The surface that the binder covers is a largely helical face of an anti-sigma factor antagonist from Chloroflexota, where nonpolar side chains lie among polar and charged ones. The binder is a nanobody, numbered sequentially along its chain rather than by an antibody scheme.

The target sequence is: MAAANIVVNVRQISTKVGIIDIQGEVSASAEKALMDAYAQIGIASTRVIILNFTQMGYMNSSGIGLLVTLLIRVNRQKQHLQAYGLSEHYQQIFKLTRLSDVIHLYATEQDALQVAHTL

The starting binder is: EVQLVESGGGTVQPGGSLRLSCEVSGTDFSDDILGWDRQAPGKQRELVATIIVGGLAFYADSVKGRFAISRDKDKNTVYLEMNNLKPEDTAVYYCDVLEVGGSGPGGSYSWGQGTQVTVSS

A model of the two together, with the target as the first chain:
Amino acid sequence: MAAANIVVNVRQISTKVGIIDIQGEVSASAEKALMDAYAQIGIASTRVIILNFTQMGYMNSSGIGLLVTLLIRVNRQKQHLQAYGLSEHYQQIFKLTRLSDVIHLYATEQDALQVAHTL
Amino acid sequence: EVQLVESGGGTVQPGGSLRLSCEVSGTDFSDDILGWDRQAPGKQRELVATIIVGGLAFYADSVKGRFAISRDKDKNTVYLEMNNLKPEDTAVYYCDVLEVGGSGPGGSYSWGQGTQVTVSS
């Protein structure tokens, strides 16, 4: 097994809101790190998961597939998925794939949290 | 109301093939995120294949090269072609849709009641 070029940190903001901080590369090799982080946050009371991409350097098509997998799991649990910190390049990819319609993008952590508390 | 009806399941020998179909109604199918999940006894539900706008498809590692997802927008139908089936593919297969362009944060997610696939010698 190749080592993943990703570092993931979980921050539980409240019983209902958690943040996954993503550093490095989001590709197929990131699957274990990301899904372990989701399992850590995805307790029964969690309603909103926020992905922090501010330190993500790279995402490829397999990484997009990994995010779609996470999105389906989140929606199956009746949770919400938000994100912030994407570069303009990746924001355009999310728009073209319609992912931004179902993973809502925010400018800052504060903006994402403000919406998350209303959910 | 979104309704999903799966069909095409059955019993097949290892190495065999099946084609699952899912008719989707009650939504504008065109840009939705569509997929197939499966759940084997005693296992967690697993996303097997998904297709998004532009025809981009993604697969679980366990089925890559053997399964293919596609859709027919004219028939509001999504398909899963399953080839070279193995006993570990035995599961109930669920079709799902995540509607894009809805109101509010996130999407509207729906799934069907499933169709059984059994691979046994």
């Amino acid at each position: 097994m190749a080592a993943a070029n990703i570092v993931v940190n979980v921050r539980q903001i409240s019983t209902k809101v958690g943040i996954i901080d993503i550093q490095g590369e989001v590709s197929a090799s990131a699957e274990k790190a990301l899904m372990d982080a989701y399992a850590q946050i995805g307790i029964a009371s969690t309603r909103v998961i926020i992905l922090n991409f501010t330190q993500m350097g790279y995402m490829n098509s397999s990484g997009i597939g990994l995010l779609v997998t996470l999105l389906i799991r989140v929606n199956r649990q009746k949770q919400h998925l938000q994100a912030y910190g994407l570069s303009e390049h990746y924001q355009q990819i999310f728009k073209l794939t319609r992912l931004s319609d179902v993973i809502h993008l925010y400018a800052t952590e504060q903006d994402a949290l403000q919406v998350a508390h209303t959910l | 109301e979104v309704q999903l009806v799966e069909s095409g399941g059955g019993t097949v020998q290892p190495g065999g093939s099946l084609r699952l179909s899912c008719e989707v109604s009650g939504t504008d199918f065109s840009d939705d995120i569509l997929g197939w999940d499966r759940q084997a006894p005693g296992k967690q539900r697993e996303l097997v294949a998904t297709i998004i706008v532009g025809g981009l498809a993604f697969y679980a590692d366990s089925v890559k090269g053997r399964f293919a997802i596609s859709r027919d927008k004219d028939k509001n139908t999504v398909y899963l072609e399953m080839n070279n089936l193995k006993p570990e593919d035995t599961a109930v297969y669920y079709c799902d849709v995540l509607e894009v362009g809805g109101s509010g944060p996130g999407g509207s997610y729906s799934w069907g009641q499933g169709t059984q696939v059994t691979v046994s010698s």

At the outset, binder Thr50, Ile52 and Phe58 in CDR2 cover target Ile64, Gly65, Val68 and Thr97. Binder Asp31 in CDR1 forms a salt bridge with target Arg98, while CDR3 lies across target Leu71, Ile72, Asn75, Arg76 and Val102. All structures and outcomes here come from computation, not experiment. Each trial modifies the parent, meaning the best design up to that point.

If Val53Arg and Ala57Thr are made in CDR2, the binder is predicted to bind better. Arg53 keeps the valine's contacts with target Thr97 and Arg98 and adds a hydrogen bond to the backbone of target Leu96. Binder position 57 has no steady contact in either form, so the long arginine reaching the backbone is the likelier cause, though it is not tested alone. Both substitutions are carried forward.

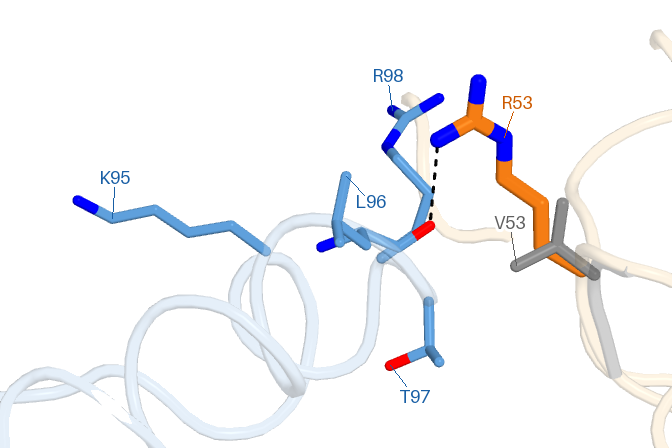
Val53Arg beside target Leu96, Thr97 and Arg98, with the old side chain gray, the new one orange and target residues blue. Dashes in these pictures mark polar contacts in a single prediction; the discussion ignores those that don't recur across predictions.

With the new parent as the baseline, Gly55Asp in CDR2 and Gly107Ser in CDR3 raise predicted affinity. Neither new residue touches the target steadily. Gly107 had only grazed target Asn75 and Val102, and binder Pro105 loses its contact with target Leu119. The contacts do not explain the gain, although replacing glycines may restrain the loops. Both substitutions are kept.

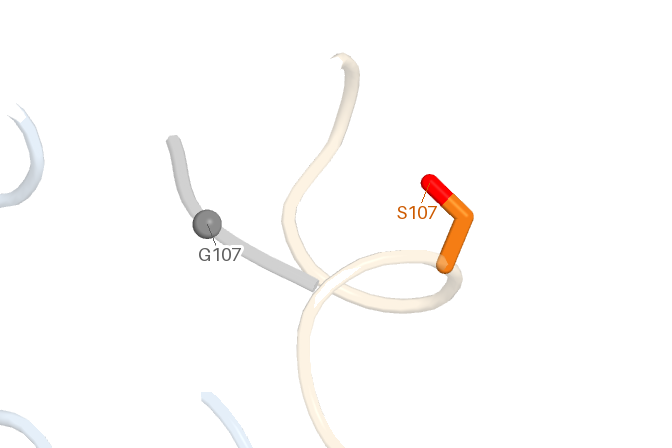
Gly107Ser, with the old binder laid onto the new pose and no target residue near enough to draw.

As for Glu99Tyr with Tyr109Gln, both in CDR3, the binder is expected to bind far worse. No reliable pose emerges. In the parent, Glu99 only brushes target Val102, whereas Tyr109 rests against target Ile72, Asn75 and Arg76 and hydrogen-bonds to that arginine. Losing the broad ring is a plausible cause, and the parent stands.

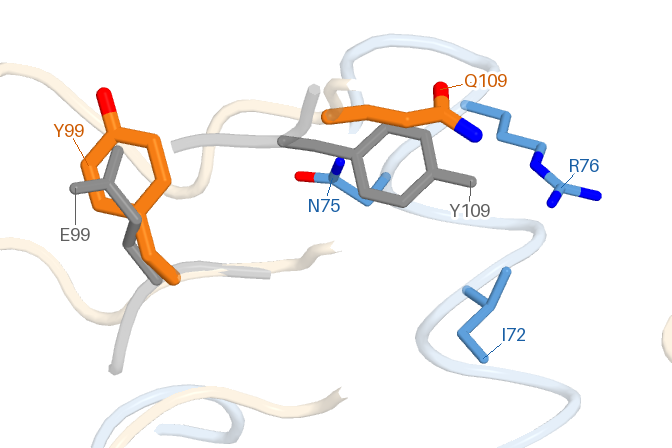
Tyr109Gln and Glu99Tyr with target Ile72, Asn75 and Arg76.

The form carrying Leu34Phe in CDR1 and Asp96Glu and Ser108Arg in CDR3 is predicted to grip the target more tightly. Where Ser108 barely reached target Asn75, Arg108 hydrogen-bonds to it and also meets target Val102. Glu96 preserves the aspartate's salt bridge with target Arg76, and Phe34, like the leucine, makes no steady contact. Binder Pro105 gains target Asn75, while binder Leu98 loses target Ile72. The arginine's reach may account for the gain, but the three are not separated, and all pass into the parent.

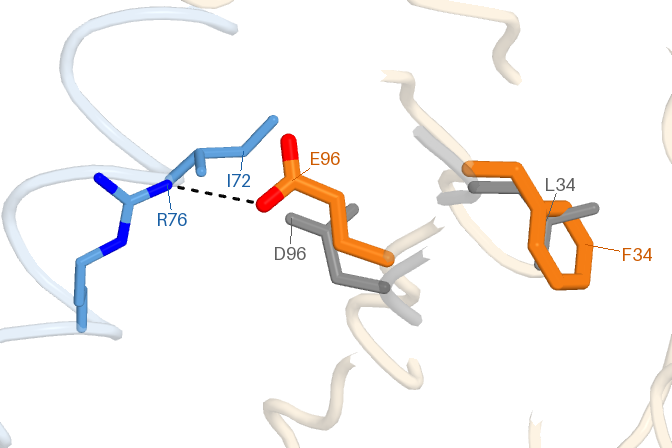
Asp96Glu and Leu34Phe with target Ile72 and Arg76.

In the modelled complex, the CDR3 variant with Glu96Trp, Pro105Val and Gly106Ala binds far less favorably than the parent. Trp96 touches target Ile72 but cannot form the salt bridge to target Arg76. Val105 loses the proline's hold on target Asn75, Lys78, Gln79 and His80, Ala106 loses a faint contact with target Lys78, and binder Arg108 lets go of both its partners. Contacts gained elsewhere apparently fail to compensate, and the variant is dropped.

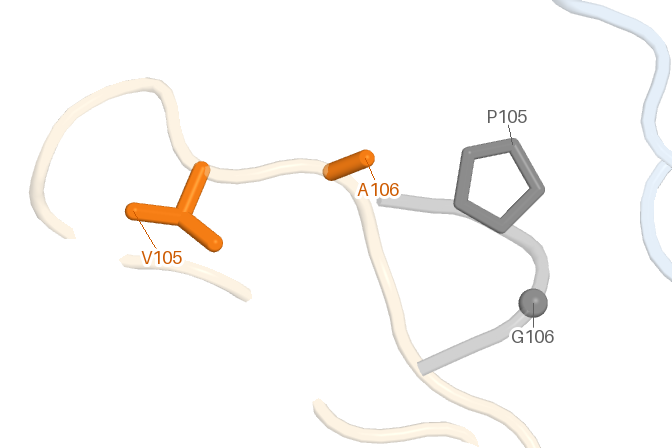
Pro105Val and Gly106Ala, with the old binder laid onto the new pose and no target residue near enough to draw.

If Ile52Ser, Glu99Tyr and Tyr109Leu are made, the binder is predicted to bind far worse. The complex cannot be placed with confidence. Serine offers little of the nonpolar bulk that Ile52 sets against target Val68 and Thr97, and leucine cannot supply the hydrogen bond from Tyr109 to target Arg76. Either loss could matter, as could the tyrosine at binder position 99. The parent is retained.

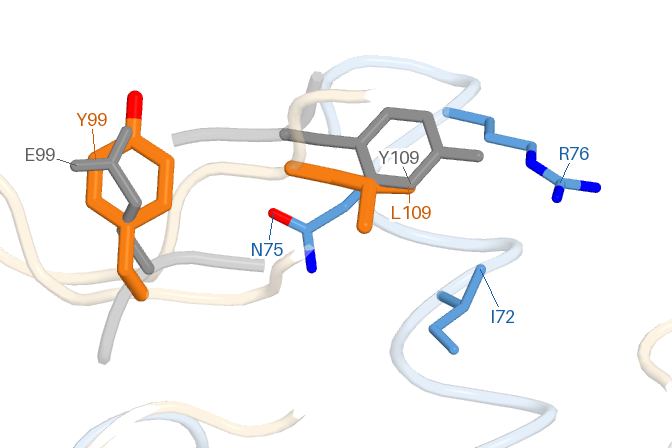
Tyr109Leu and Glu99Tyr with target Ile72, Asn75 and Arg76.

Against the same parent, Leu98Asn, Pro105Trp and Tyr109Trp lower predicted affinity sharply. Again there is no trustworthy pose. Asparagine puts a polar group where binder Leu98 meets target Leu71 and Asn75, and the tryptophans enlarge two CDR3 residues already in contact with the target. Poor fit is a reasonable inference, and none is kept.

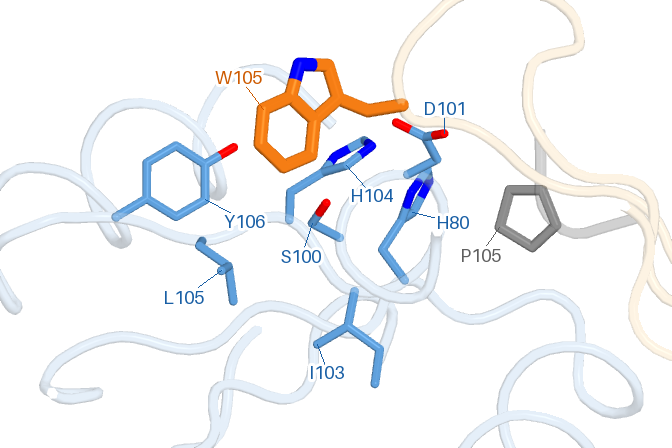
Pro105Trp near target His80, Asp101 and His104, with the variant laid onto the parent's pose.

As for Asp31Gly, Ile52Ala and Gly106Ala, the binder is expected to end up binding far worse. Its position on the target is uncertain. Glycine removes the carboxylate that pairs with target Arg98, and Ala52 shortens the side chain covering target Val68 and Thr97. These losses probably outweigh the change at Gly106, which scarcely touches the target. The parent remains.

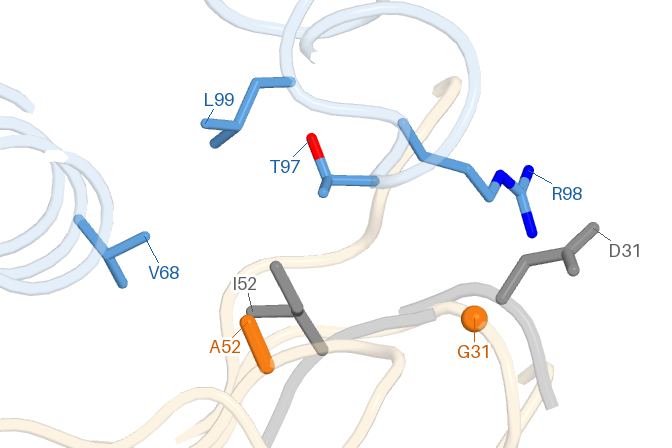
Ile52Ala and Asp31Gly with target Val68, Thr97, Arg98 and Leu99.

The Arg53Pro, Val100Leu and Tyr109Thr form is predicted to grip the target far less tightly. Pro53 retains target Arg98 but loses Thr97 and the hydrogen bond to Leu96. Thr109 merely grazes target Asn75, and binder Pro105 and Arg108 also lose contacts. Leu100 meets target Arg98 and Val102 as the valine did, so the damage more likely arises at the other two positions. The variant is discarded.

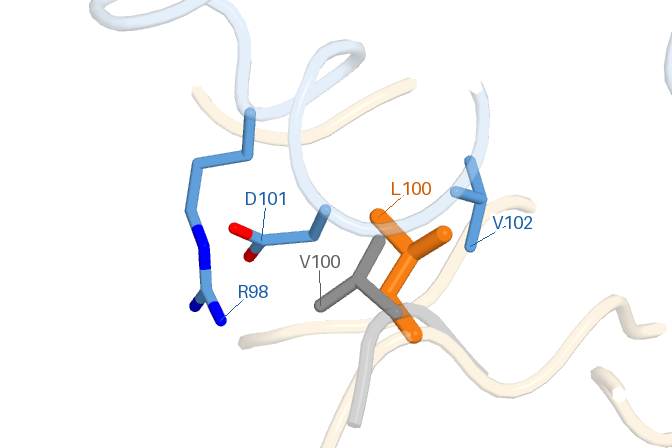
Val100Leu with target Arg98, Asp101 and Val102.

In the computed complex, the variant with Arg53Tyr and Pro105Ala binds far less favorably than the parent. Tyr53 still lies against target Thr97 and Arg98 but lacks the backbone hydrogen bond. Ala105 keeps only a faint touch on target His80, and binder Arg108 again loses target Asn75 and Val102, suggesting that the proline helps position this loop. Neither substitution is adopted.

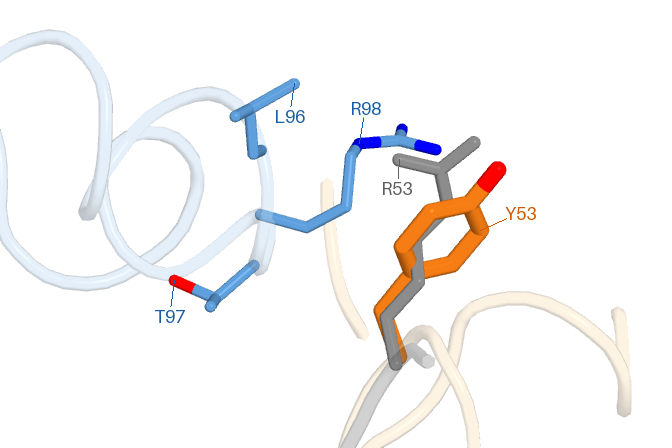
Arg53Tyr with target Leu96, Thr97 and Arg98.

If Ile52Pro and Phe58Pro are made, the binder is predicted to bind far worse. No dependable pose is found. The parent uses these side chains to cover target Val68 and Thr97, and Ile64 and Gly65, respectively. Prolines would shrink that cover and may distort the CDR2 backbone. The parent is unchanged.

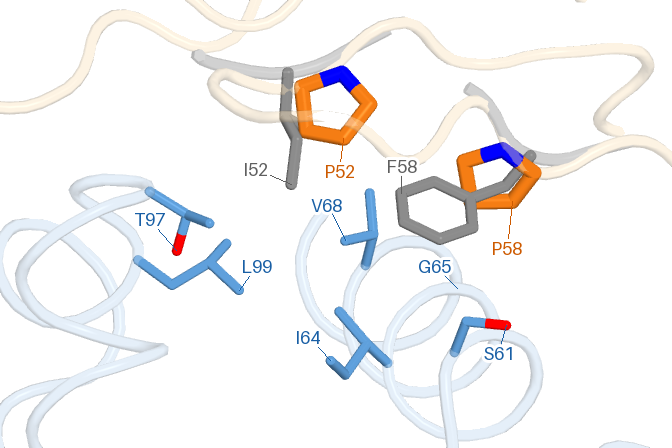
Phe58Pro and Ile52Pro near target Ile64, Gly65, Val68 and Thr97, with the variant laid onto the parent's pose.

Relative to the parent, Ile33Leu in CDR1 with Arg53Tyr greatly lowers predicted affinity. Leu33 settles against target Val68 and Ile72, which the isoleucine only skimmed. However, Tyr53 again lacks the bond to target Leu96, and binder Pro105 slips from target Asn75, Lys78 and Gln79. Closer local packing does not appear to offset these losses, and the pair is set aside.

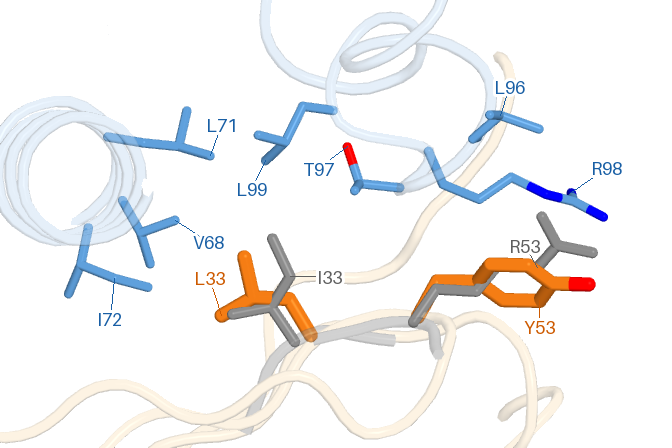
Arg53Tyr and Ile33Leu with target Val68, Ile72, Leu96, Thr97 and Arg98.

As for Ile33Asn with Arg53Tyr, the binder is expected to bind far worse. This time the pose itself is unreliable. Since the variant differs from the preceding one only at position 33, a polar amide seems less well tolerated than leucine beside target Val68, Leu71, Ile72, Leu99 and Val102. The parent stays.

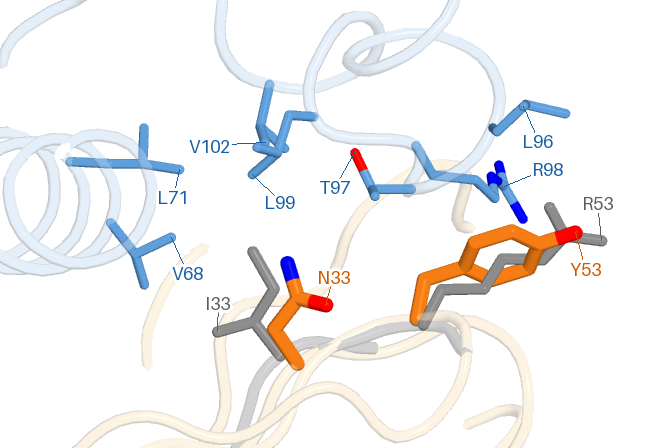
Ile33Asn and Arg53Tyr near target Val68, Leu71, Leu96 and Arg98, with the variant laid onto the parent's pose.

The Ile52Val and Val100Asn form is predicted to hold the target far less tightly. It has no convincing pose. Valine trims one carbon from the side chain facing target Val68 and Thr97, while asparagine brings polarity to the contact with target Arg98 and Val102. Their effects cannot be separated, and neither is kept.

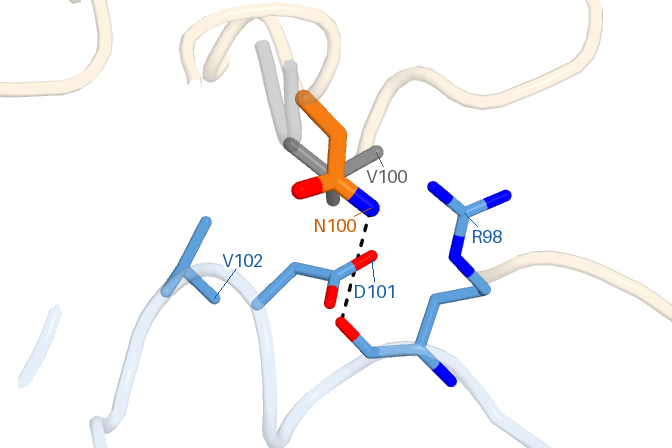
Val100Asn with target Arg98, Asp101 and Val102.

When modelled with the target, the variant with Phe58Tyr and Val100Glu binds far less favorably than the parent. Its placement is again doubtful. Tyr58 adds a hydroxyl to the ring lying over target Ile64 and Gly65. Glu100 might pair with target Arg98, but it also brings charge near the nonpolar Val102 and acidic Asp101 of the target. Either change could be responsible, and the parent is retained.

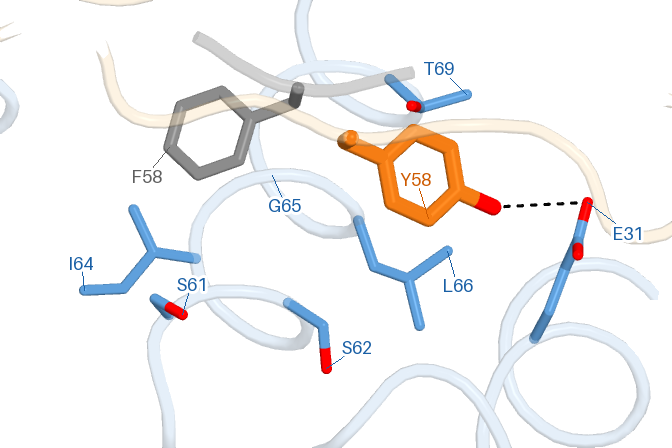
Phe58Tyr with target Ser61, Ile64, Gly65 and Thr69.

If Gly106Asp and Tyr109Phe are made, the binder is predicted to bind worse. Phe109 keeps the contacts with target Ile72, Asn75 and Arg76 but loses the hydrogen bond. Asp106 makes no steady contact, and binder Pro105 leaves target Asn75. The decline is milder than in the other trials that replace Tyr109, consistent with both ring and hydroxyl contributing, although their accompanying substitutions differ. The parent stands.

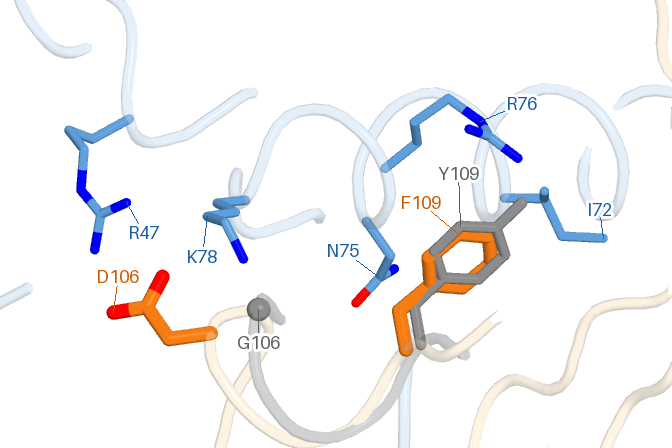
Tyr109Phe and Gly106Asp with target Ile72, Asn75, Arg76 and Lys78.

The best design overall comes from the fourth trial and carries Leu34Phe, Val53Arg, Gly55Asp, Ala57Thr, Asp96Glu, Gly107Ser and Ser108Arg. It is predicted to bind far better than the starting binder, with a confidently modelled interface.

Its sequence is: EVQLVESGGGTVQPGGSLRLSCEVSGTDFSDDIFGWDRQAPGKQRELVATIIRGDLTFYADSVKGRFAISRDKDKNTVYLEMNNLKPEDTAVYYCEVLEVGGSGPGSRYSWGQGTQVTVSS

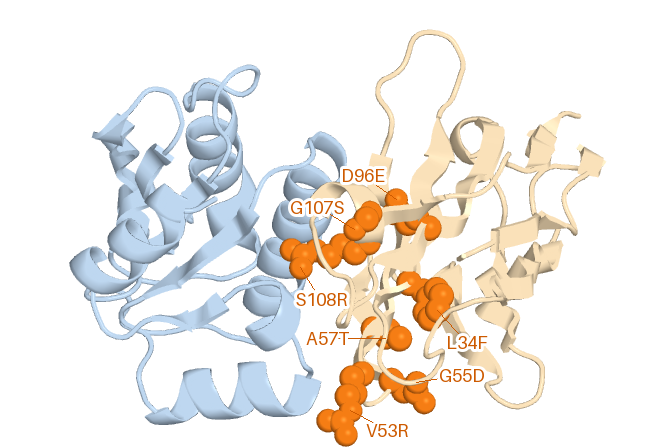
The final complex, with the target pale blue, the binder pale orange and side chains that differ from the start as orange spheres.

The predictions favor a binder with a nonpolar center: Ile52 against target Val68 and Thr97, Phe58 over Ile64 and Gly65, Leu98 against Leu71, and Val100 against Val102. Around it they favor acidic partners for the target's arginines, with binder Asp31 facing Arg98 and binder Asp37 and Glu96 facing Arg76. Long hydrogen-bond donors suit binder positions 53 and 108, where arginines reach the target's Leu96 backbone and Asn75. Binder Tyr109 supplies both a ring and a hydroxyl near target Arg76, and binder Pro105 fits the patch from Asn75 to His80. Since substitutions were always combined, these individual roles remain inferences. The predictions argue against shrinking the central side chains or making them polar, placing prolines in CDR2, removing the salt bridges, and replacing binder Arg53, Pro105 or Tyr109.